Client: Which surface of the target does this nanobody cover?

Consultant: It covers a patch of strands, short helices and loops on TsaE, a tRNA threonylcarbamoyladenosine biosynthesis protein from an unclassified deltaproteobacterium. All structures and binding outcomes here are predicted, not measured.

Client: The target sequence is: MQITTKSVAETQKFAAALAKKLKRGDIIALTGELGAGKTCLVQGLANGLHIKKKYYVNSPTFTILNIYEGGRYSVYHFDWYRLTSSGAAIDVGLEEYFDGDGISVIEWAEKFPDLLPKRTIWIKMEAVTKTKRKITYAI

The starting nanobody, numbered sequentially and not by an antibody scheme, is: QVQLQESGGGLVQPGGSLRLSCAASGSGIRILYAGWYRQAPGKQREPVAISYSNGSTEYAEPVKGRFTISRDNAQNKVYLQMNSLKPEDTAVYYCWLLVNVGMRSSWGQGTQVTVSS

Predicted starting complex, target first:
């Protein structure tokens, strides 16, 4: 399935609707070039899961993992952009989160696809214009 | 399911070249992302080269300037040109593709590259 969104608000609204389909332990692998809107999609997922408003959802490029709580599920937000080896990703304890009670969302997941189980939901994001995004998904 | 077949591995002397090929088969597929990954004995599988949908590429630092990823979308093939091979490049090389049909990823079976010792 594929949609085009025309704004940040539309991307977040799409992601909030997507969040209603998610189940405990789901893993979302986000792919797309820099500026494709991956973090905006995570913001929408967090909104749709009713994560506490005190959390600022931004990419954990340097922290590797941010955890957002208080919603229907916790959100485990990974960013693999700066990782040079799979060992660094493994060291944060991926199995604790993937097998846990929350939703895992991985930006730049294509860097280490062998760390992801077959149940992983892949979403591709693409910038079409300054404001338009194309989202390709299968849920 | 998309089926992948790697080829082009083998034994080569230091300084030599190899070209790896990955052929994807399946009805109506279009490659969204493609990558080559390698696994040396006793090590984790690590990225070597990634081809993004916008035409950009990324390379692991040890292979920059020596390896080139390319693809032929009409034939659903992905290539890795490996030049100036070194003993530390010895590994099993895997292709990985993300395709539009069902947003599915798939791995090849792997092809052994051995740079002589």
């Amino acid at each position: 399935m594929q949609i085009t969104t025309k704004s940040v608000a539309e991307t977040q609204k799409f992601a909030a609707a997507l969040a209603k389909k998610l189940k405990r332990g789901d893993i979302i692998a986000l792919t797309g070039e820099l500026g494709a809107g991956k973090t905006c999609l995570v913001q929408g997922l967090a909104n749709g899961l009713h994560i506490k408003k005190k959390y600022y959802v931004n990419s954990p490029t340097f922290t590797i993992l941010n955890i957002y709580e208080g919603g229907r599920y916790s959100v485990y937000h990974f960013d693999w952009y700066r990782l040079t080896s799979s060992g660094a990703a493994i060291d944060v304890g991926l199995e604790e989160y993937f097998d846990g009670d929350g939703i895992s969302v991985i930006e730049w997941a294509e860097k280490f696809p062998d760390l992801l189980p077959k149940r992983t939901i892949w979403i591709k994001m693409e910038a079409v214009t300054k404001t338009k995004r194309k989202i390709t998904y299968a849920i | 399911q998309v089926q992948l077949q790697e080829s082009g591995g083998g034994l080569v002397q230091p300084g030599g070249s190899l070209r790896l090929s990955c052929a994807a088969s399946g009805s109506g597929i279009r490659i969204l992302y493609a990558g080559w990954y390698r696994q040396a004995p006793g090590k984790q599988r690590e990225p070597v080269a990634i081809s993004y949908s916008n035409g950009s590429t990324e390379y692991a630092e040890p292979v920059k300037g020596r390896f080139t990823i390319s693809r032929d979308n009409a034939q659903n093939k992905v290539y890795l040109q490996m030049n100036s091979l070194k003993p530390e490049d010895t590994a099993v090389y895997y292709c990985w593709l993300l395709v539009n049909v069902g947003m599915r990823s798939s791995w090849g079976q792997g092809t052994q590259v051995t740079v002589s010792s």

If Gly102→Leu were made in CDR3, would you expect a stronger or weaker binder?

Consultant: Much weaker, by prediction. The glycine only grazes target Ala138, and with leucine no reliable binding arrangement emerges. The loop may need glycine's flexibility or small size.

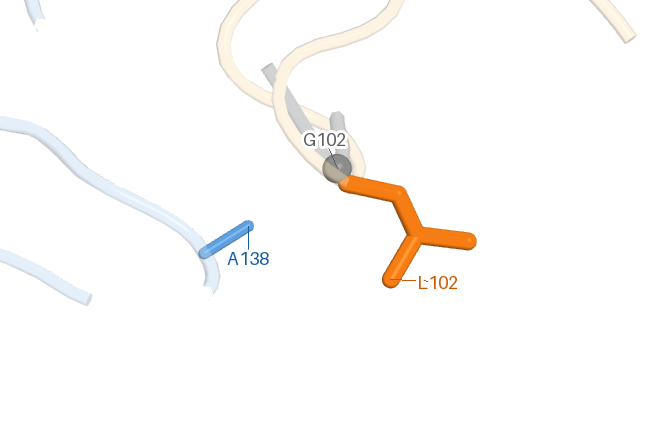
Gly102→Leu beside target Ala138, with the old side chain gray, the new one orange and target residues blue. These views use one predicted model apiece and draw its polar contacts as dashes; the description keeps to bonds found in a majority of the models.

Client: Would Met103→Val, next along CDR3, help or hurt the interaction?

Consultant: It is predicted to hurt badly. Methionine lies against target Trp122, Ile123, Thr136, Tyr137 and Ala138, while the valine mutant finds no convincing fit. A short, branched side chain probably cannot reach across that largely hydrophobic patch.

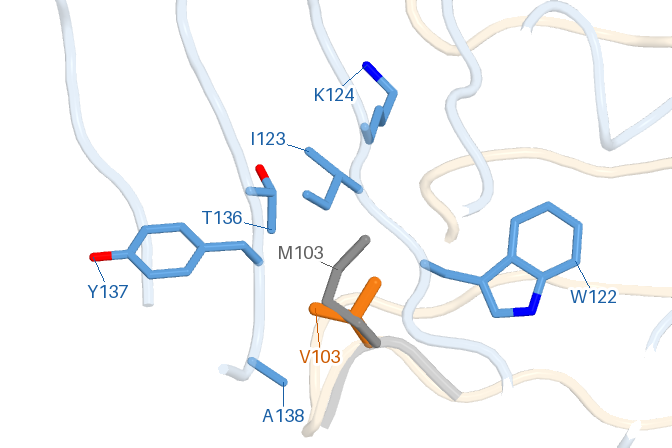
Met103→Val with target Trp122, Ile123, Lys124, Thr136, Tyr137 and Ala138.

Client: Does the CDR1 mutant Leu32→Ile outperform the starting design?

Consultant: No, it is predicted to underperform by a wide margin. Leucine rests on target Lys124, and with isoleucine the model cannot place the nanobody with confidence. The contacts do not explain so large an effect from merely moving a branch.

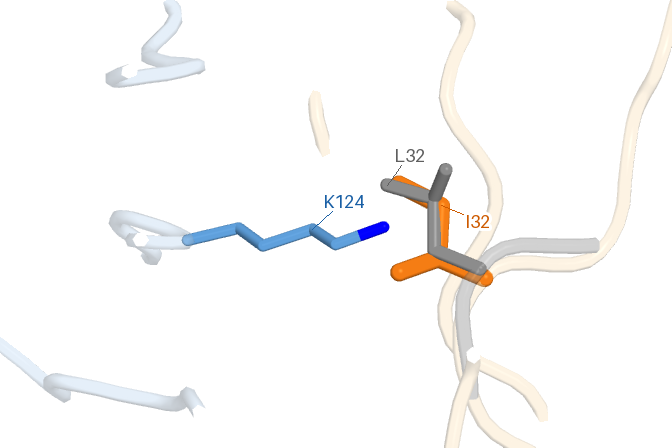
Leu32→Ile beside target Lys124.

Client: Would Gly102→Asn be a step backward?

Consultant: Yes, predicted binding worsens, though less than with leucine. The light touch on target Ala138 again gives way to an uncertain placement. Both a polar and a hydrophobic replacement cost something, which suggests that this spot prefers no side chain.

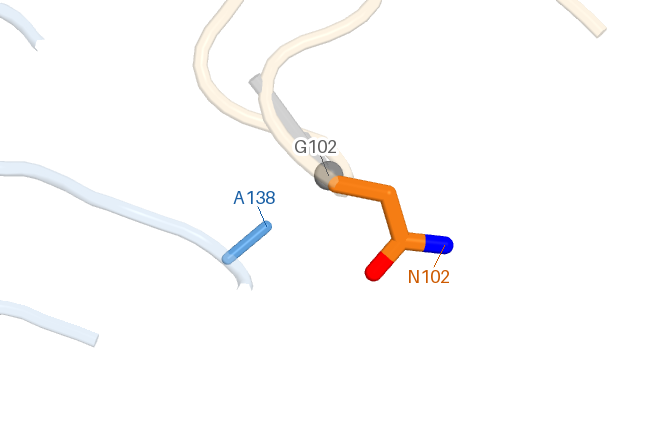
Gly102→Asn beside target Ala138.

Client: With Glu58→Tyr in CDR2, would you call the binder stronger or weaker?

Consultant: Much stronger, as modelled. Glutamate has no lasting contact with the target, whereas tyrosine packs against target Lys111, and binder Tyr33 also picks up packing on target Gly32. An aromatic ring plausibly offers a good surface for lysine's hydrocarbon stem. This mutant becomes the current lead.

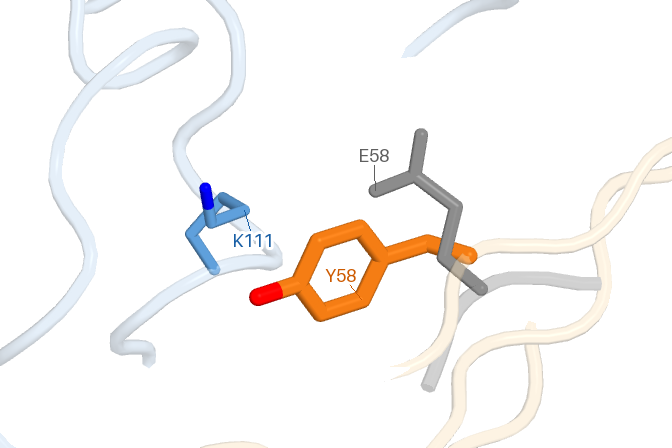
Glu58→Tyr beside target Lys111.

Client: Would adding Tyr33→Asp in CDR1 help or hurt?

Consultant: It is predicted to help greatly. Tyrosine packs on target Thr31, Gly32 and Lys124 and hydrogen-bonds to the Gly32 backbone. Aspartate gives up Gly32 but hydrogen-bonds to Thr31 and forms a salt bridge with Lys124, still packing against it. That charge pairing seems to outweigh the lost ring, even though binder Tyr52 also leaves target Trp108. The current lead now carries Tyr58 and Asp33.

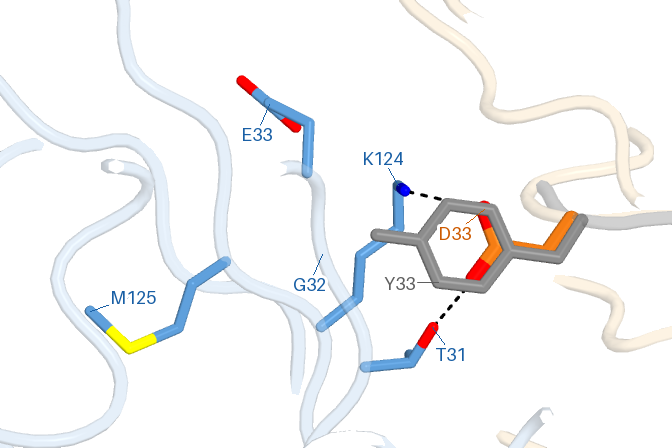
Tyr33→Asp with target Thr31, Gly32, Glu33, Lys124 and Met125.

Client: Does the CDR3 mutant Leu98→Tyr outperform the current lead?

Consultant: No, it falls far short in the predictions. Leucine sits against target Trp122, and the tyrosine version has no dependable docking arrangement. The longer, rigid ring may crowd a space that leucine fills comfortably.

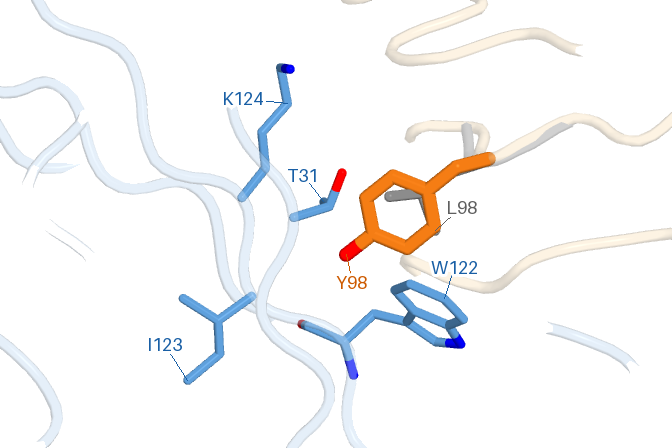
Leu98→Tyr, laid onto the earlier design's pose, with target Thr31, Trp122, Ile123 and Lys124.

Client: Would Leu32→Ile be a step backward in the current lead?

Consultant: No, it is predicted to be more like standing still. Isoleucine packs on target Lys124 just as leucine does. The same substitution is costly in the starting design, so perhaps Tyr58 and Asp33 steady the interface enough to absorb it. Leu32 stays.

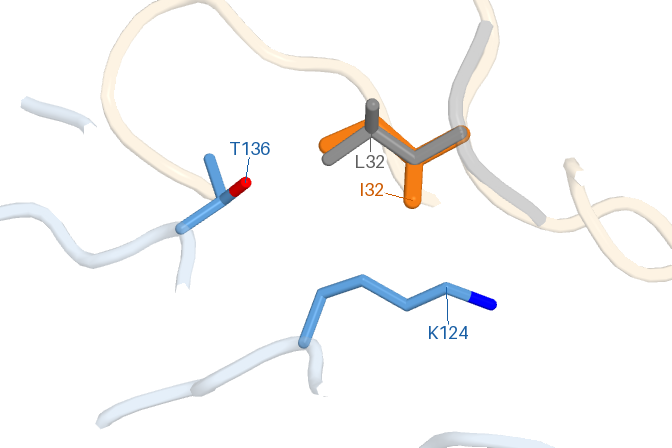
Leu32→Ile with target Lys124 and Thr136.

Client: If Asp33→Gln were made, would you expect stronger or weaker binding?

Consultant: Far weaker, by prediction. Glutamine keeps the hydrogen bond to target Thr31 and packs against it, but loses both the salt bridge and the packing with target Lys124. The backbone of binder Leu32 gains a hydrogen bond to that lysine, apparently a poor replacement for a charged partner.

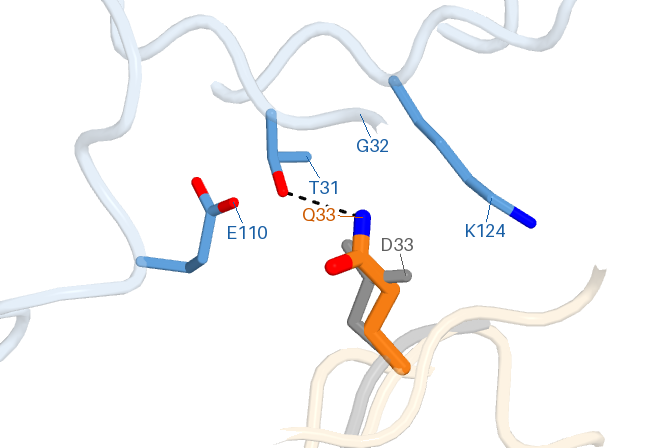
Asp33→Gln with target Thr31, Gly32, Glu110 and Lys124.

Client: Would Arg30→Gln in CDR1 help or hurt?

Consultant: Neither, really, in the model. Neither side chain holds a steady contact with the target, so the positive charge probably matters little there. The current lead keeps Arg30.

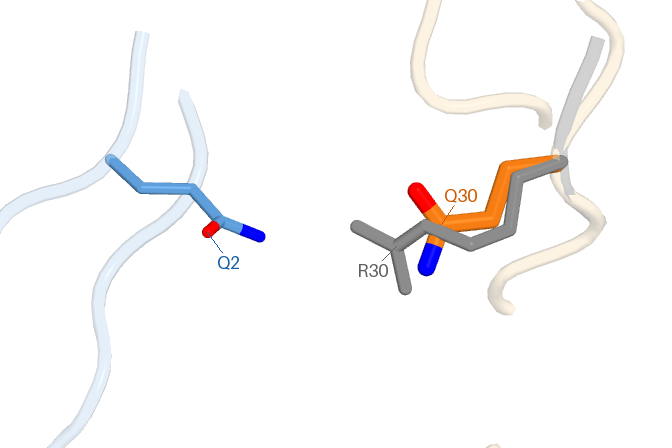
Arg30→Gln with target Gln2.

Client: Does the Tyr58→Phe mutant outperform the current lead?

Consultant: No, they are predicted to perform alike. Both rings lie against target Lys111, which suggests that the benefit over glutamate does not depend on tyrosine's hydroxyl. Tyr58 is retained.

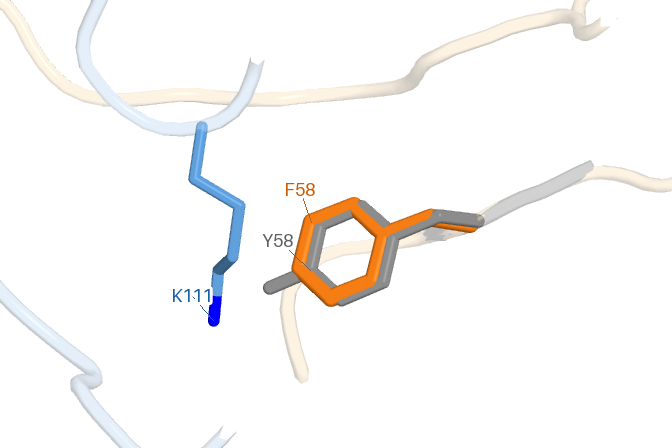
Tyr58→Phe beside target Lys111.

Client: Would Asp33→Trp be a step backward?

Consultant: Yes, computed binding worsens sharply. Tryptophan packs on target Thr31 and Glu110, but the hydrogen bond to Thr31 and the salt bridge to target Lys124 disappear. As with tyrosine, a large aromatic surface seems worth less here than a small negative group.

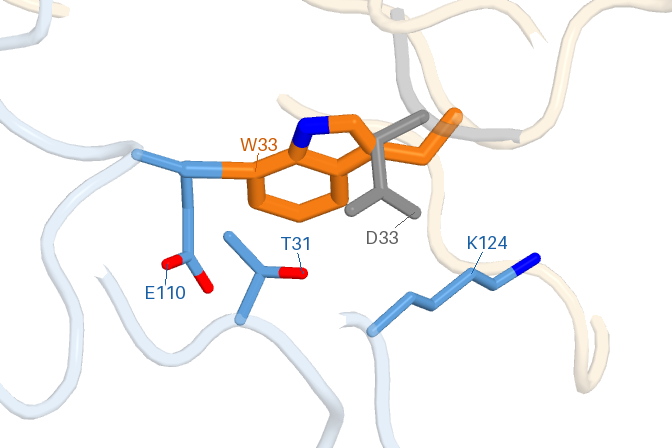
Asp33→Trp with target Thr31, Glu110 and Lys124.

Client: With Trp96→Val in CDR3, is the binder expected to be stronger or weaker?

Consultant: Much weaker, the predictions say. Tryptophan spans target Glu110, Pro113 and Trp122, linking a helix to a strand, and with valine no trustworthy complex emerges. Such a small side chain probably leaves a gap in the middle of the interface.

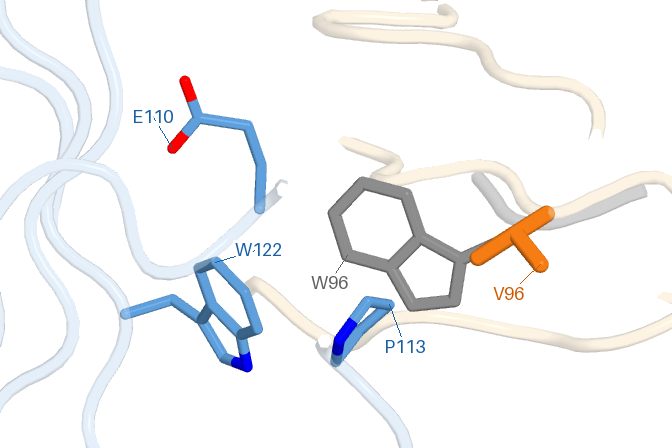
Trp96→Val with target Glu110, Pro113 and Trp122.

Client: Would Ser105→Ala, also in CDR3, help or hurt?

Consultant: Neither, as far as the model can tell. Serine only brushes target Trp122, while alanine packs against it, and binder Glu46 adds packing on target Ser86. Those extra contacts bring no clear advantage, so Ser105 stays.

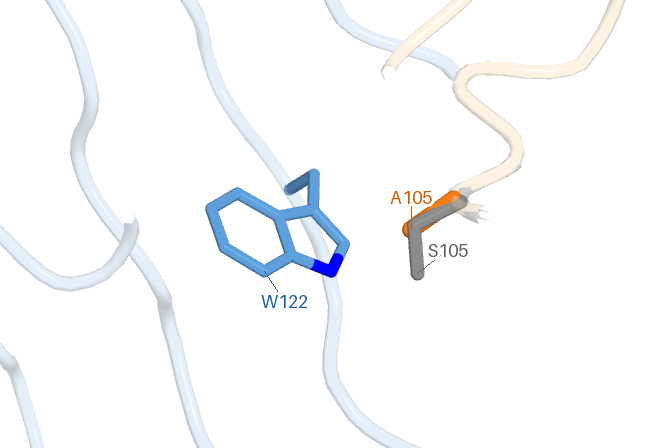
Ser105→Ala beside target Trp122.

Client: Does the CDR2 mutant Ser53→Gln outperform the current lead?

Consultant: No, their predicted binding is comparable. Serine hydrogen-bonds to target Lys124 and Glu126, whereas glutamine simply packs on Lys124. Either the packing compensates or those hydrogen bonds contribute little. Ser53 remains.

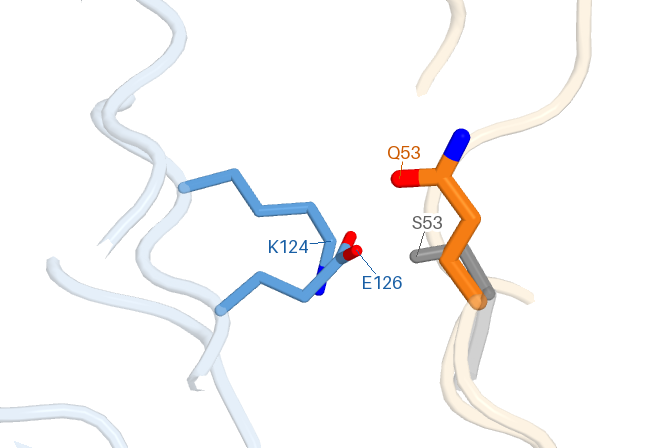
Ser53→Gln with target Lys124 and Glu126.

Client: Would Ser105→Asp be a step backward?

Consultant: Yes, a large one by prediction. In place of serine's slight contact with target Trp122, there is no well-defined binding mode. Since alanine is tolerated, the likely trouble is aspartate's charge or extra bulk beside the tryptophan ring.

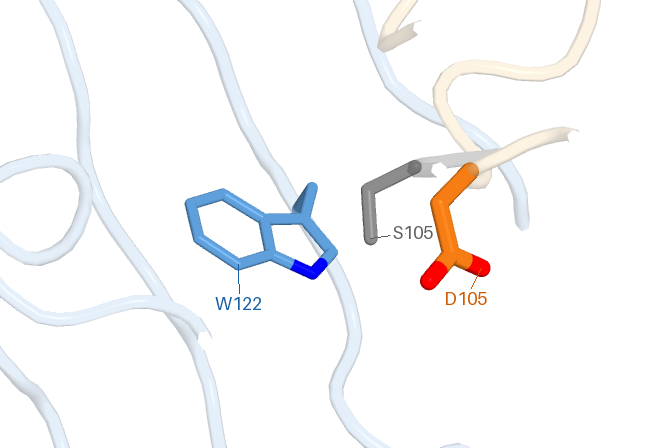
Ser105→Asp beside target Trp122.

Client: If Asp33→Ala were made, would you call the result stronger or weaker?

Consultant: Weaker in the model, though less so than with glutamine or tryptophan. Alanine hardly reaches target Thr31 and loses the hydrogen bond to it, along with the salt bridge to target Lys124. Binder Asn54 also loses its hydrogen bond to target Glu33.

Elsewhere, the binder's Leu32 backbone bonds to Lys124, and its Glu46 and Tyr52 gain packing on target Ser86 and Trp108, without making up the difference. Alanine may cost less than the larger neutral residues because it causes no crowding. Asp33 stays.

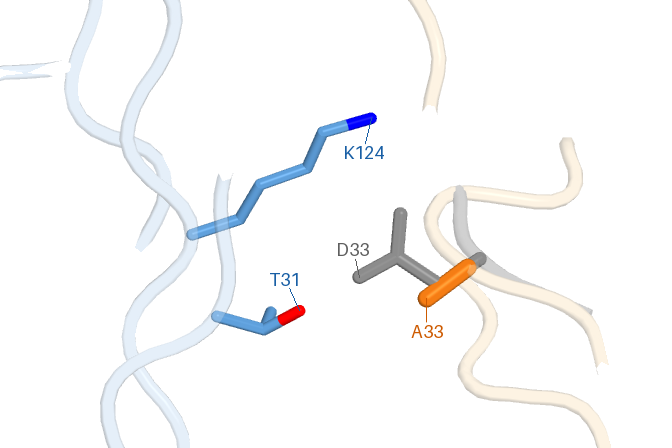
Asp33→Ala with target Thr31 and Lys124.

Client: Which design comes out best overall?

Consultant: The one with Tyr33→Asp + Glu58→Tyr. It is predicted to bind far better than the starting design, and its interface is modelled with confidence.

Its sequence is: QVQLQESGGGLVQPGGSLRLSCAASGSGIRILDAGWYRQAPGKQREPVAISYSNGSTYYAEPVKGRFTISRDNAQNKVYLQMNSLKPEDTAVYYCWLLVNVGMRSSWGQGTQVTVSS

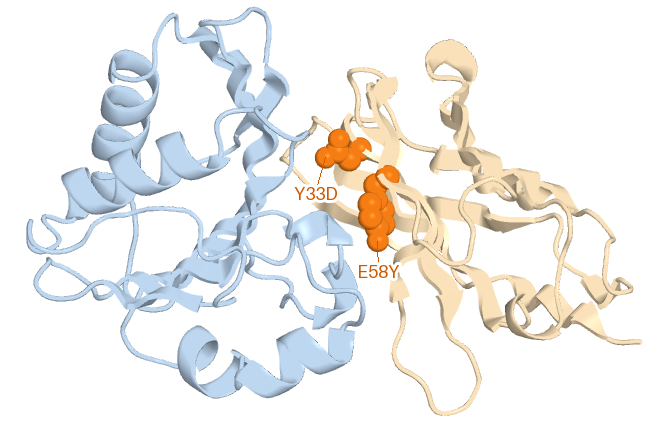
The whole final complex, with the target pale blue, the binder pale orange and the side chains that differ from the start as orange spheres.

Client: What does this target want from a binder?

Consultant: The predictions favor a hydrophobic core around target Trp122, with a broad ring at binder position 96, leucine at 98 and a long, flexible methionine at 103. Beside that core, they favor aspartate at binder position 33, pairing with target Lys124 and Thr31, and an aromatic ring at 58, tyrosine or phenylalanine, against target Lys111.

The binder's framework adds contacts that these mutants leave untested: Tyr37, Arg45, Pro47 and Trp107 meet the target from Glu110 to Asp114, and Glu46 meets target Ser85 and Ser86. Binder positions 30 and 53 accept glutamine, while 32 accepts isoleucine only in the improved design.

For the best predicted binding, keep glycine at binder position 102 and a small, uncharged residue at 105. Avoid shrinking 96 or 103 to valine, enlarging 98 to tyrosine, or giving up the negative charge at 33.